The target is a bacterial RidA family protein: MEITSIDPQGRSYAQGALLTGATRLLYISGQVPETPDGAVPGDFEAQCRLAWDNVLGVLARAGLSKEHLVKVTVFLSDRRHREANSRIRHEVLGGHSPALTVVITGIYDEAWLLEIEAVAAA

The starting binder is a nanobody (VHH), numbered sequentially along the chain: QVQLVETGGGLVQPGGSLRLSCTASGFRVAKFMMTWYRQAPGKQRELVAVIYSVGDATNYTDSVRGRFTISRDNTKNMVYLQMNSLKPEDTAVYYCNVSFANSWGQGTQVTVSS

Predicted starting complex, target first:
């Protein structure tokens, strides 16, 4: 299996991600910034890292890692979080550049400052 | 340079205990989710335990829940796996990991046999 990044833009995203020879697809439900026991931190950076922890946790349970991510969609509650969102995504993904969508929108619970859904393949 | 070095494995009888250590360099373990994996001969690597970046929340695969405890020492920049009530099926090479690591370490062998 190979994922080809089309026009990687820096900051760990690309204009597209082309799959070749994948035999498994993993759809990751929107991950919210909660710990397993339901705690939600108050600040955006802690929430953002935790939502990524939860994405990585789903990948790990499927035997996959961040390199298997093809598409990521981030829902942000407010524009003021744009810089921190981009910076933290880059910390998590390093050189891996999936296709990316980020939108500003209401999120199911007012306490959640972001939500991340994803698709992975292997 | 990100490095993770696993130690503390060994030979132990069923019912015994071991404590694995993961020494991290190049980043702070306090800031990131840290994970233990294991790989038995001929099997795929599987998740064992997770310690989250927030509140030291933890999670475990079902087969080890209640027997294994993941923890970290932020001062020493280390992650631990305390393994109690060990069983033959726990025999594997154990690895620690962080999302941005580009390769697996050597791991540490745990062998549980009578």
């Amino acid at each position: 299996m190979e994922i080809t990044s089309i026009d990687p833009q820096g900051r760990s995203y690309a204009q597209g991600a082309l799959l070749t020879g994948a035999t498994r697809l993993l759809y990751i439900s929107g991950q919210v910034p909660e710990t397993p026991d339901g705690a939600v931190p108050g600040d955006f950076e802690a929430q953002c890292r935790l939502a990524w922890d939860n994405v990585l946790g789903v990948l790990a349970r499927a035997g996959l890692s961040k390199e298997h991510l093809v598409k990521v969609t981030v829902f942000l509650s407010d524009r003021r979080h744009r810089e921190a969102n981009s910076r933290i995504r880059h910390e998590v993904l390093g050189g891996h550049s999936p296709a990316l969508t980020v939108v500003i929108t209401g999120i199911y619970d007012e306490a959640w400052l972001l939500e991340i859904e994803a698709v992975a393949a292997a | 340079q990100v490095q993770l070095v696993e130690t503390g494995g060994g030979l132990v009888q069923p019912g015994g205990s071991l404590r694995l250590s993961c020494t991290a360099s190049g980043f702070r373990v306090a800031k990131f989710m840290m994970t233990w994996y294991r790989q038995a001969p001929g099997k795929q690597r599987e998740l064992v335990a997770v310690i989250y970046s927030v509140g030291d929340a933890t999670n475990y695969t079902d087969s080890v829940r209640g027997r294994f405890t993941i923890s970290r020492d932020n001062t020493k920049n280390m992650v631990y796996l305390q393994m109690n009530s060990l069983k033959p099926e726990d025999t594997a090479v154990y690895y620690c990991n962080v999302s941005f690591a580009n390769s697996w370490g050597q791991g540490t062998q745990v062998t549980v046999s009578s």

Every structure and every effect on binding described here is a computational prediction, not a measurement.

## Design 1: T58→I

The starting nanobody is the first parent, the best design so far against which substitutions are judged. It has no reliable placement on the target, so its CDR2 residue T58 has no known partners. Owing to T58→I, the complex is predicted to weaken. Isoleucine keeps threonine's branched shape and gives up its hydroxyl, but the placement stays uncertain and no contact explains the loss.

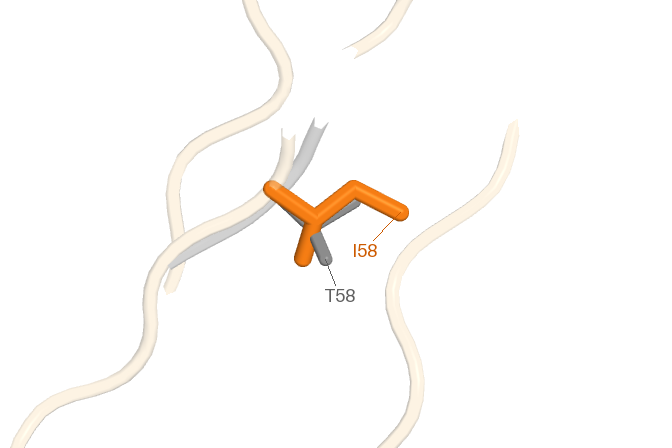
T58→I with the parent laid onto the new pose, the old side chain gray and the new one orange; target residues, blue in these close-ups, are too distant to appear here. In every panel, a dashed line is a polar contact in that particular model; only those that persist from model to model count as bonds in the text.

## Design 2: F32→L + Y52→R + S99→M

These substitutions reach all three binding loops: F32 is in CDR1, Y52 in CDR2 and S99 in CDR3. None has an assignable contact. The set underperforms the parent in the prediction. It removes two aromatic rings and adds a positive charge, and the nanobody still finds no definite position. The three effects cannot be separated.

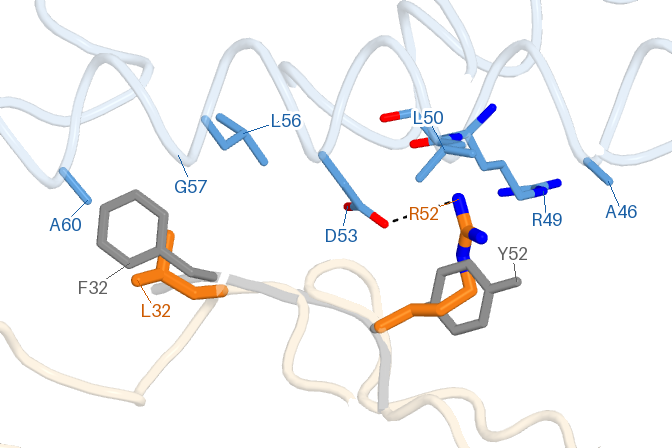
Y52→R and F32→L near target R49, L50, D53 and L56, with the parent laid onto the new pose.

## Design 3: A57→L

A57 is a small CDR2 residue whose neighbors on the target are unknown. What A57→L does to predicted binding is weaken it. A larger hydrophobic side chain generally pays off when it has a surface to bury itself against, and no dependable one emerges for this leucine.

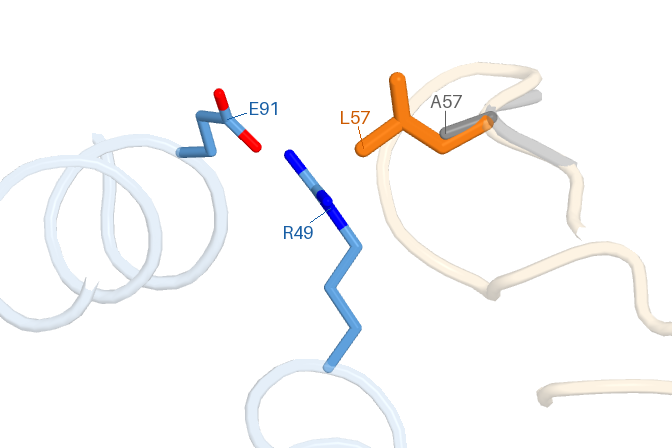
A57→L near target R49 and E91, with the parent laid onto the new pose.

## Design 4: S53→I

S53, also in CDR2, offers a small hydroxyl side chain with no established partner. Introducing S53→I lowers the binder's predicted affinity. Isoleucine adds bulk and cannot hydrogen bond through its side chain. Either could matter, but the modelled complex is too uncertain to say which.

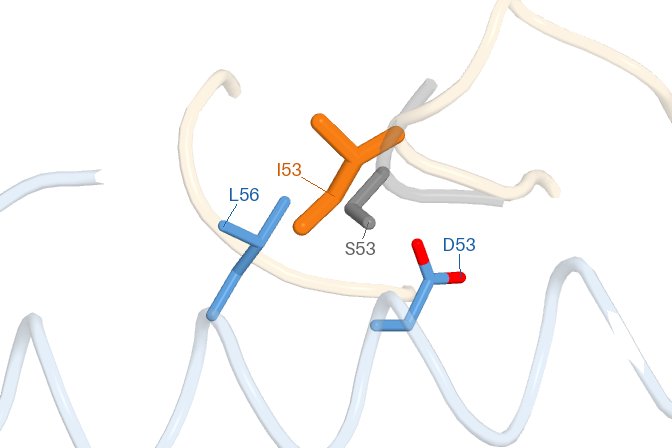
S53→I near target D53 and L56, with the parent laid onto the new pose.

## Design 5: S53→G + N59→K + S99→R

Three small polar residues change here, S53 and N59 in CDR2 and S99 in CDR3, all without known contacts. Basically, the trio pushes predicted binding downward. Glycine loosens the backbone, while lysine and arginine add two positive charges. The binding site remains unresolved, and no one substitution can take the blame.

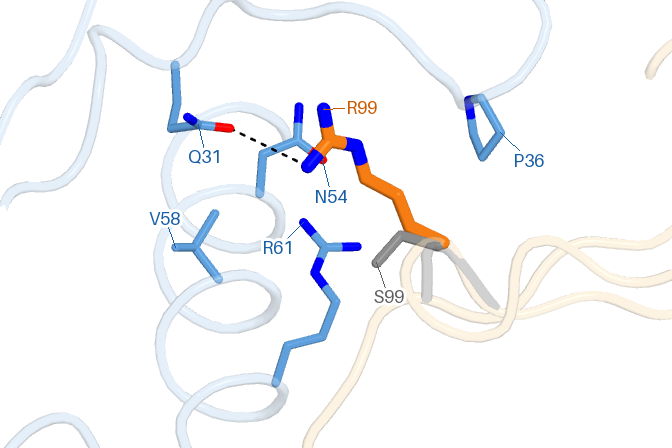
S99→R near target Q31, P36, N54 and R61, with the parent laid onto the new pose.

## Design 6: S53→V

Valine is one carbon shorter than the isoleucine already tried at binder position 53, where the parent's serine cannot be placed against the target. With S53→V, the modelled complex weakens. No trustworthy contacts appear, so trimming the branched side chain is not enough to match serine.

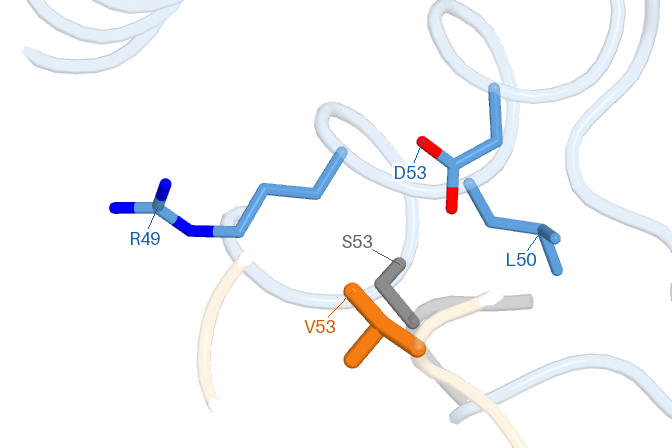
S53→V beside target R49, L50 and D53.

## Design 7: Y52→H

This substitution keeps an aromatic ring at CDR2 position 52 but makes it smaller and more polar. What the tyrosine touches in the parent is unclear. Y52→H falls short of the parent in predicted binding. The larger ring may offer useful surface, though that is only a guess while neither design docks convincingly.

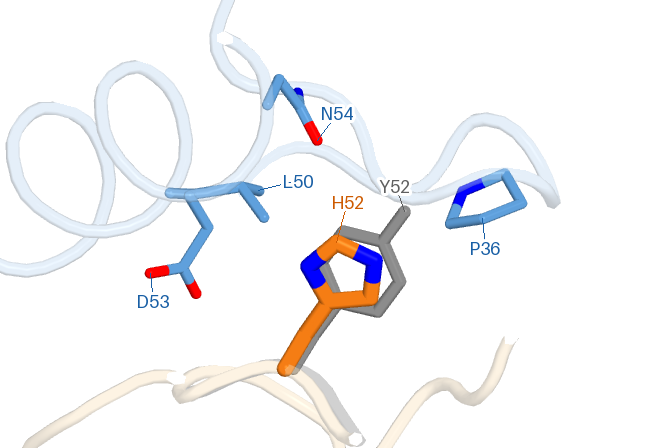
Y52→H beside target P36, L50, D53 and N54.

## Design 8: M33→R

M33 is a flexible, nonpolar CDR1 residue with no identifiable partner so far. The computed effect of M33→R is to weaken binding. Arginine is also long and flexible, but its charge is costly to bury without a counterpart. The orientation is still too doubtful to tell whether that is the problem.

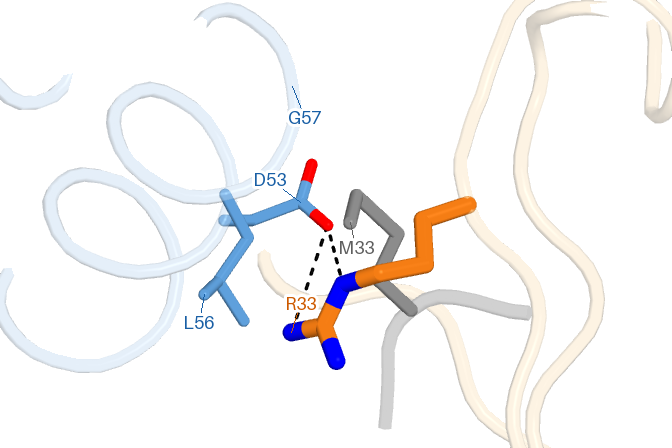
M33→R beside target D53, L56 and G57.

## Design 9: S53→P

Proline changes the backbone as well as the side chain of S53, whose contacts remain undefined. Putting S53→P into the binder lowers its expected affinity. Proline restricts the loop and removes both the hydroxyl and the backbone NH. No stable arrangement on the target comes with that added stiffness.

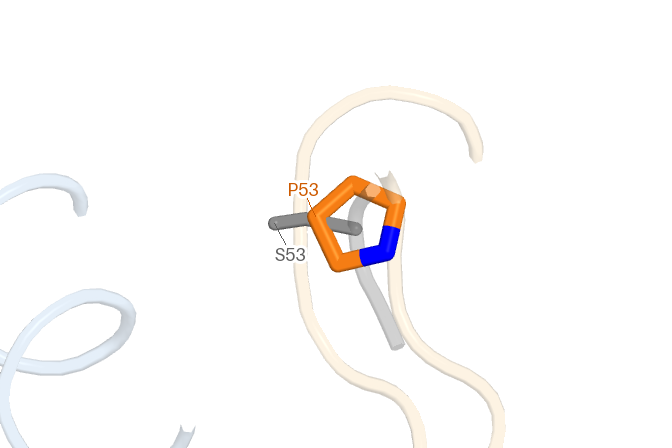
S53→P with the parent laid onto the new pose and no target residue near enough to draw.

## Design 10: K31→N + Y52→W + F100→Y

CDR1 loses a charge at K31, CDR2 gets a larger ring at Y52, and CDR3 gains a hydroxyl at F100. None of the original residues has a settled neighbor on the target. Taken together, these substitutions push predicted binding down. Both aromatic positions stay aromatic, the docking stays ambiguous, and the cause cannot be traced.

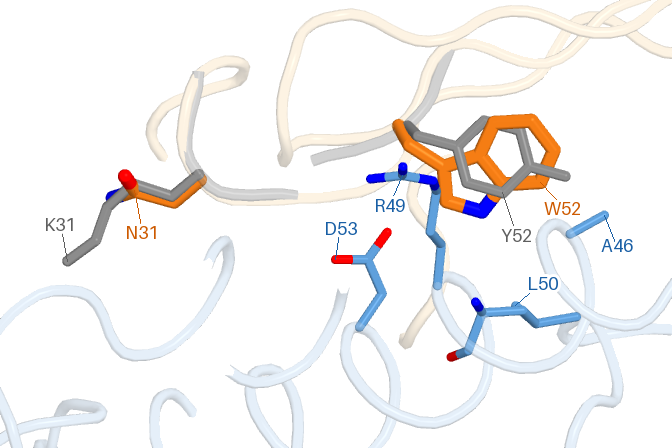
Y52→W and K31→N near target A46, R49, L50 and D53, with the parent laid onto the new pose.

## Design 11: M33→H + V54→R + S99→D

M33 in CDR1, V54 in CDR2 and S99 in CDR3, all of unknown footing on the target, become more polar or charged. Owing to this combination, the complex is expected to weaken. Losing two hydrophobic side chains could be costly, but there is no credible interface in which to check that idea.

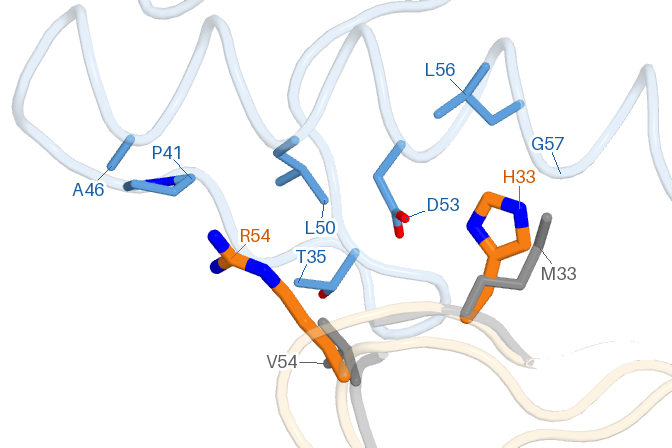
V54→R and M33→H near target T35, A46, L50, D53 and L56, with the parent laid onto the new pose.

## Design 12: S53→A

Alanine removes only the hydroxyl from S53, a residue still without a defined target partner. Set against the parent, S53→A is predicted to do worse. The new model is again uncertain. Still, isoleucine, valine, proline and alanine have each lost to serine as single substitutions, which suggests that the hydroxyl matters and size alone is not the issue.

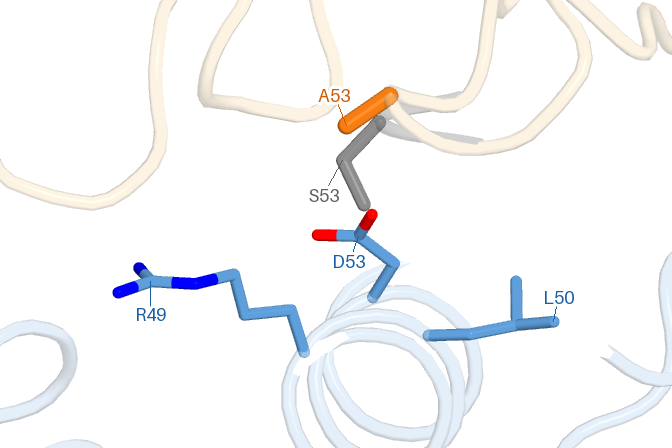
S53→A beside target R49, L50 and D53.

## Design 13: M33→H + F100→D + N102→L

Histidine returns at CDR1 position 33, while CDR3 exchanges the ring of F100 for an acid and the amide of N102 for a hydrophobic group. The parent supplies no firm contacts for any of them. What this set does to modelled binding is weaken it. The nanobody's position remains in doubt, leaving the loss unexplained.

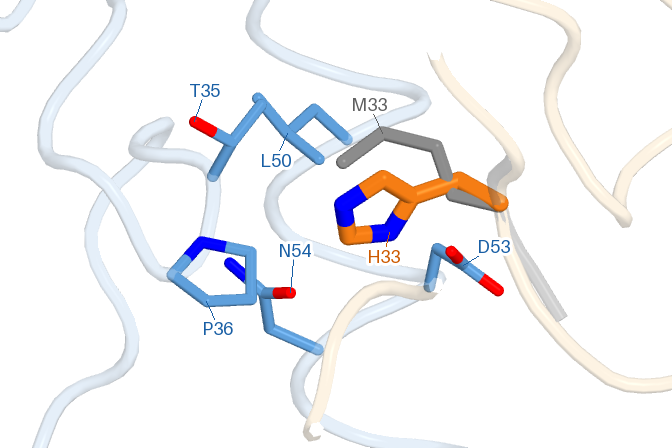
M33→H near target T35, P36, L50, D53 and N54, with the parent laid onto the new pose.

## Design 14: Y52→K + V54→L + A57→M

All three substitutions fall in CDR2, which has yet to be reliably located on the target. Introducing them lowers predicted affinity. The loop loses its aromatic ring and grows at two other positions, without settling anywhere. Every design replacing Y52 has now trailed the parent, although only the histidine was tested alone.

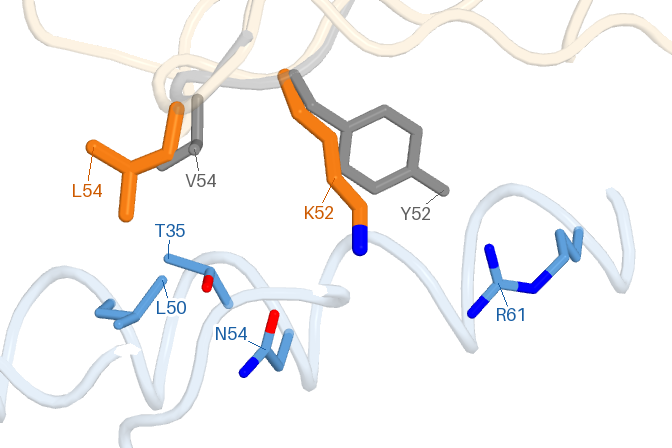
V54→L and Y52→K near target T35, L50, N54 and R61, with the parent laid onto the new pose.

## Design 15: R28→T + S99→N + F100→A

CDR1 gives up the charge of R28, while in CDR3 S99 grows slightly and F100 shrinks to a methyl group. None has a known contact in the parent. Basically, this set pushes predicted binding sharply upward, and it becomes the new parent.

The nanobody now has a defined position. Its N99 and A100 both rest against L56 on a target helix, and the backbone of A100 hydrogen bonds to the backbone of target K66. T28 makes no consistent contact. One plausible reading is that a small, neutral residue at position 100 lets CDR3 come close enough for the backbones to pair. Because the substitutions arrive together, none can be credited alone.

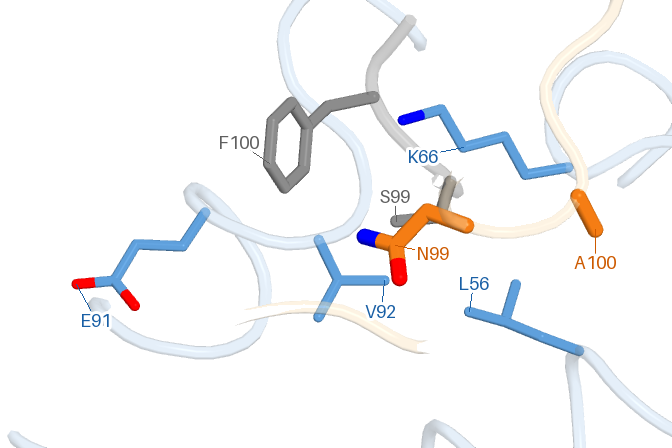
S99→N and F100→A beside target L56, K66, E91 and V92.

## Design 16: Y52→I

In the new parent, CDR2 residue Y52 lies against target P36, in a loop, and L50 and D53, on a helix. Owing to Y52→I, the predicted complex weakens greatly, and the nanobody no longer holds a reliable position. Isoleucine is hydrophobic, but it probably cannot span loop and helix as tyrosine's long, flat side chain does. The parent keeps Y52.

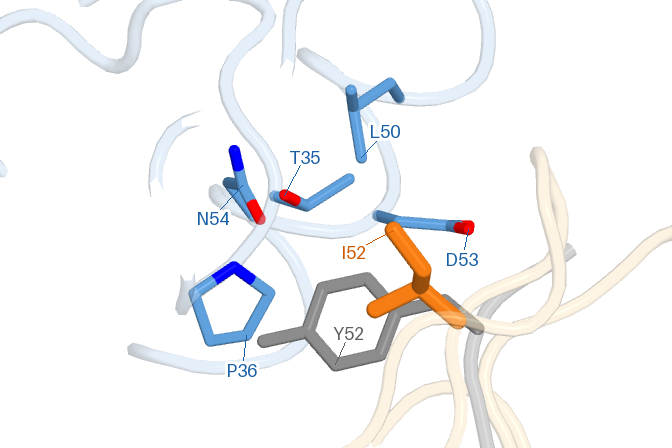
Y52→I beside target T35, P36, L50, D53 and N54.

## Design 17: N99→Y

N99 in the parent's CDR3 sits against target L56, and tyrosine would offer that leucine a broader surface. In the prediction, N99→Y underperforms the parent by a wide margin. Y99 still touches L56, but binder A100 loses its own contact with that residue, and the backbone of binder N102 loses a hydrogen bond to target E67. The ring likely displaces the rest of the loop, keeping one contact at its neighbors' expense.

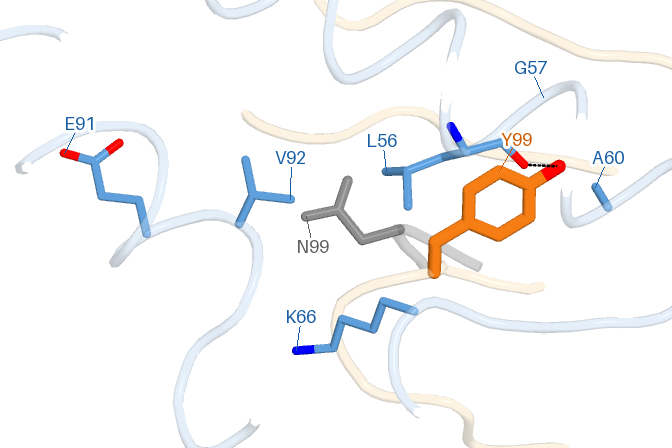
N99→Y beside target L56, G57, A60, K66, E91 and V92.

## Design 18: S53→E + V54→G + N102→D

In the parent's CDR2, S53 hydrogen bonds to target D53 through both backbone and side chain, and V54 leans on target R49 and L50. In CDR3, the backbone of N102 bonds to target E67. What these substitutions do to predicted binding is weaken it severely, and the defined docking is lost.

The chemistry suggests several causes. Both new acids replace residues that bond to target acids, inviting repulsion, and glycine strips away valine's nonpolar surface. Their individual shares are unknown.

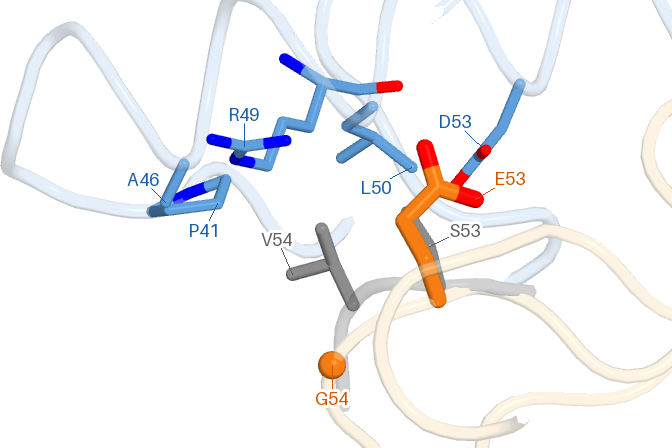
V54→G and S53→E near target A46, R49, L50 and D53, with the variant laid onto the parent's pose.

## Design 19: A101→S

A101 in CDR3 only grazes target S65, K66 and E67. Introducing A101→S raises the binder's predicted affinity, and the substitution is kept. Serine brushes the same three residues just as lightly. Elsewhere in the binder, N102 gains close contact with target E67, while N59 loses contact with target P36. A hydroxyl may suit these polar surroundings and nudge the loop, but the contacts do not clearly explain the gain.

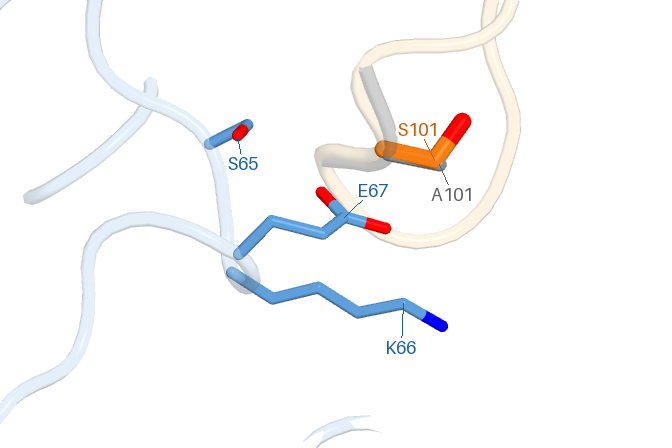
A101→S beside target S65, K66 and E67.

## What this target wants

The best design overall is design 19, carrying R28→T + S99→N + F100→A + A101→S. It is predicted to bind far better than the start, with a confidently modelled interface.

Its sequence is: QVQLVETGGGLVQPGGSLRLSCTASGFTVAKFMMTWYRQAPGKQRELVAVIYSVGDATNYTDSVRGRFTISRDNTKNMVYLQMNSLKPEDTAVYYCNVNASNSWGQGTQVTVSS

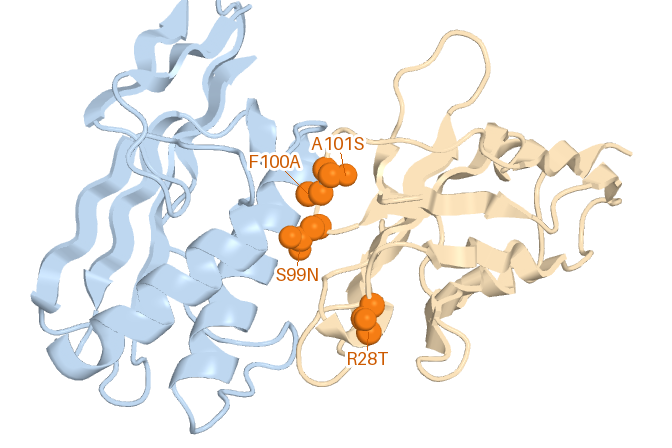
The final complex, with the target pale blue, the binder pale orange and side chains that differ from the start as orange spheres.

The predictions favor a binder that lies along the target helix running from A46 to R61. In CDR2, that means a tyrosine at 52 bridging target P36 and D53, a serine at 53 hydrogen bonding to target D53, and a compact hydrophobic valine at 54 against target A46, R49 and L50. Binder A57 meets target T35. Two more nonpolar residues follow the helix: CDR1's M33 covers target D53 and L56, and the untested framework residue L47 meets target A60 and R61.

In CDR3, the predictions favor small, uncharged side chains that leave room for backbone hydrogen bonds. N99 and A100 share target L56, with N99 also bonding to the backbone of target V92 and A100 to that of K66. Serine is preferred over alanine at 101, and N102 lies against target E67 and bonds to it through its own backbone.

The clearest things to avoid are replacing the tyrosine at 52 and putting a bulky ring at 99. More tentatively, the predictions argue against removing the hydroxyl at 53, which was tested alone only before the docking was defined, and against placing acids opposite target D53 and E67, which was tested only in combination.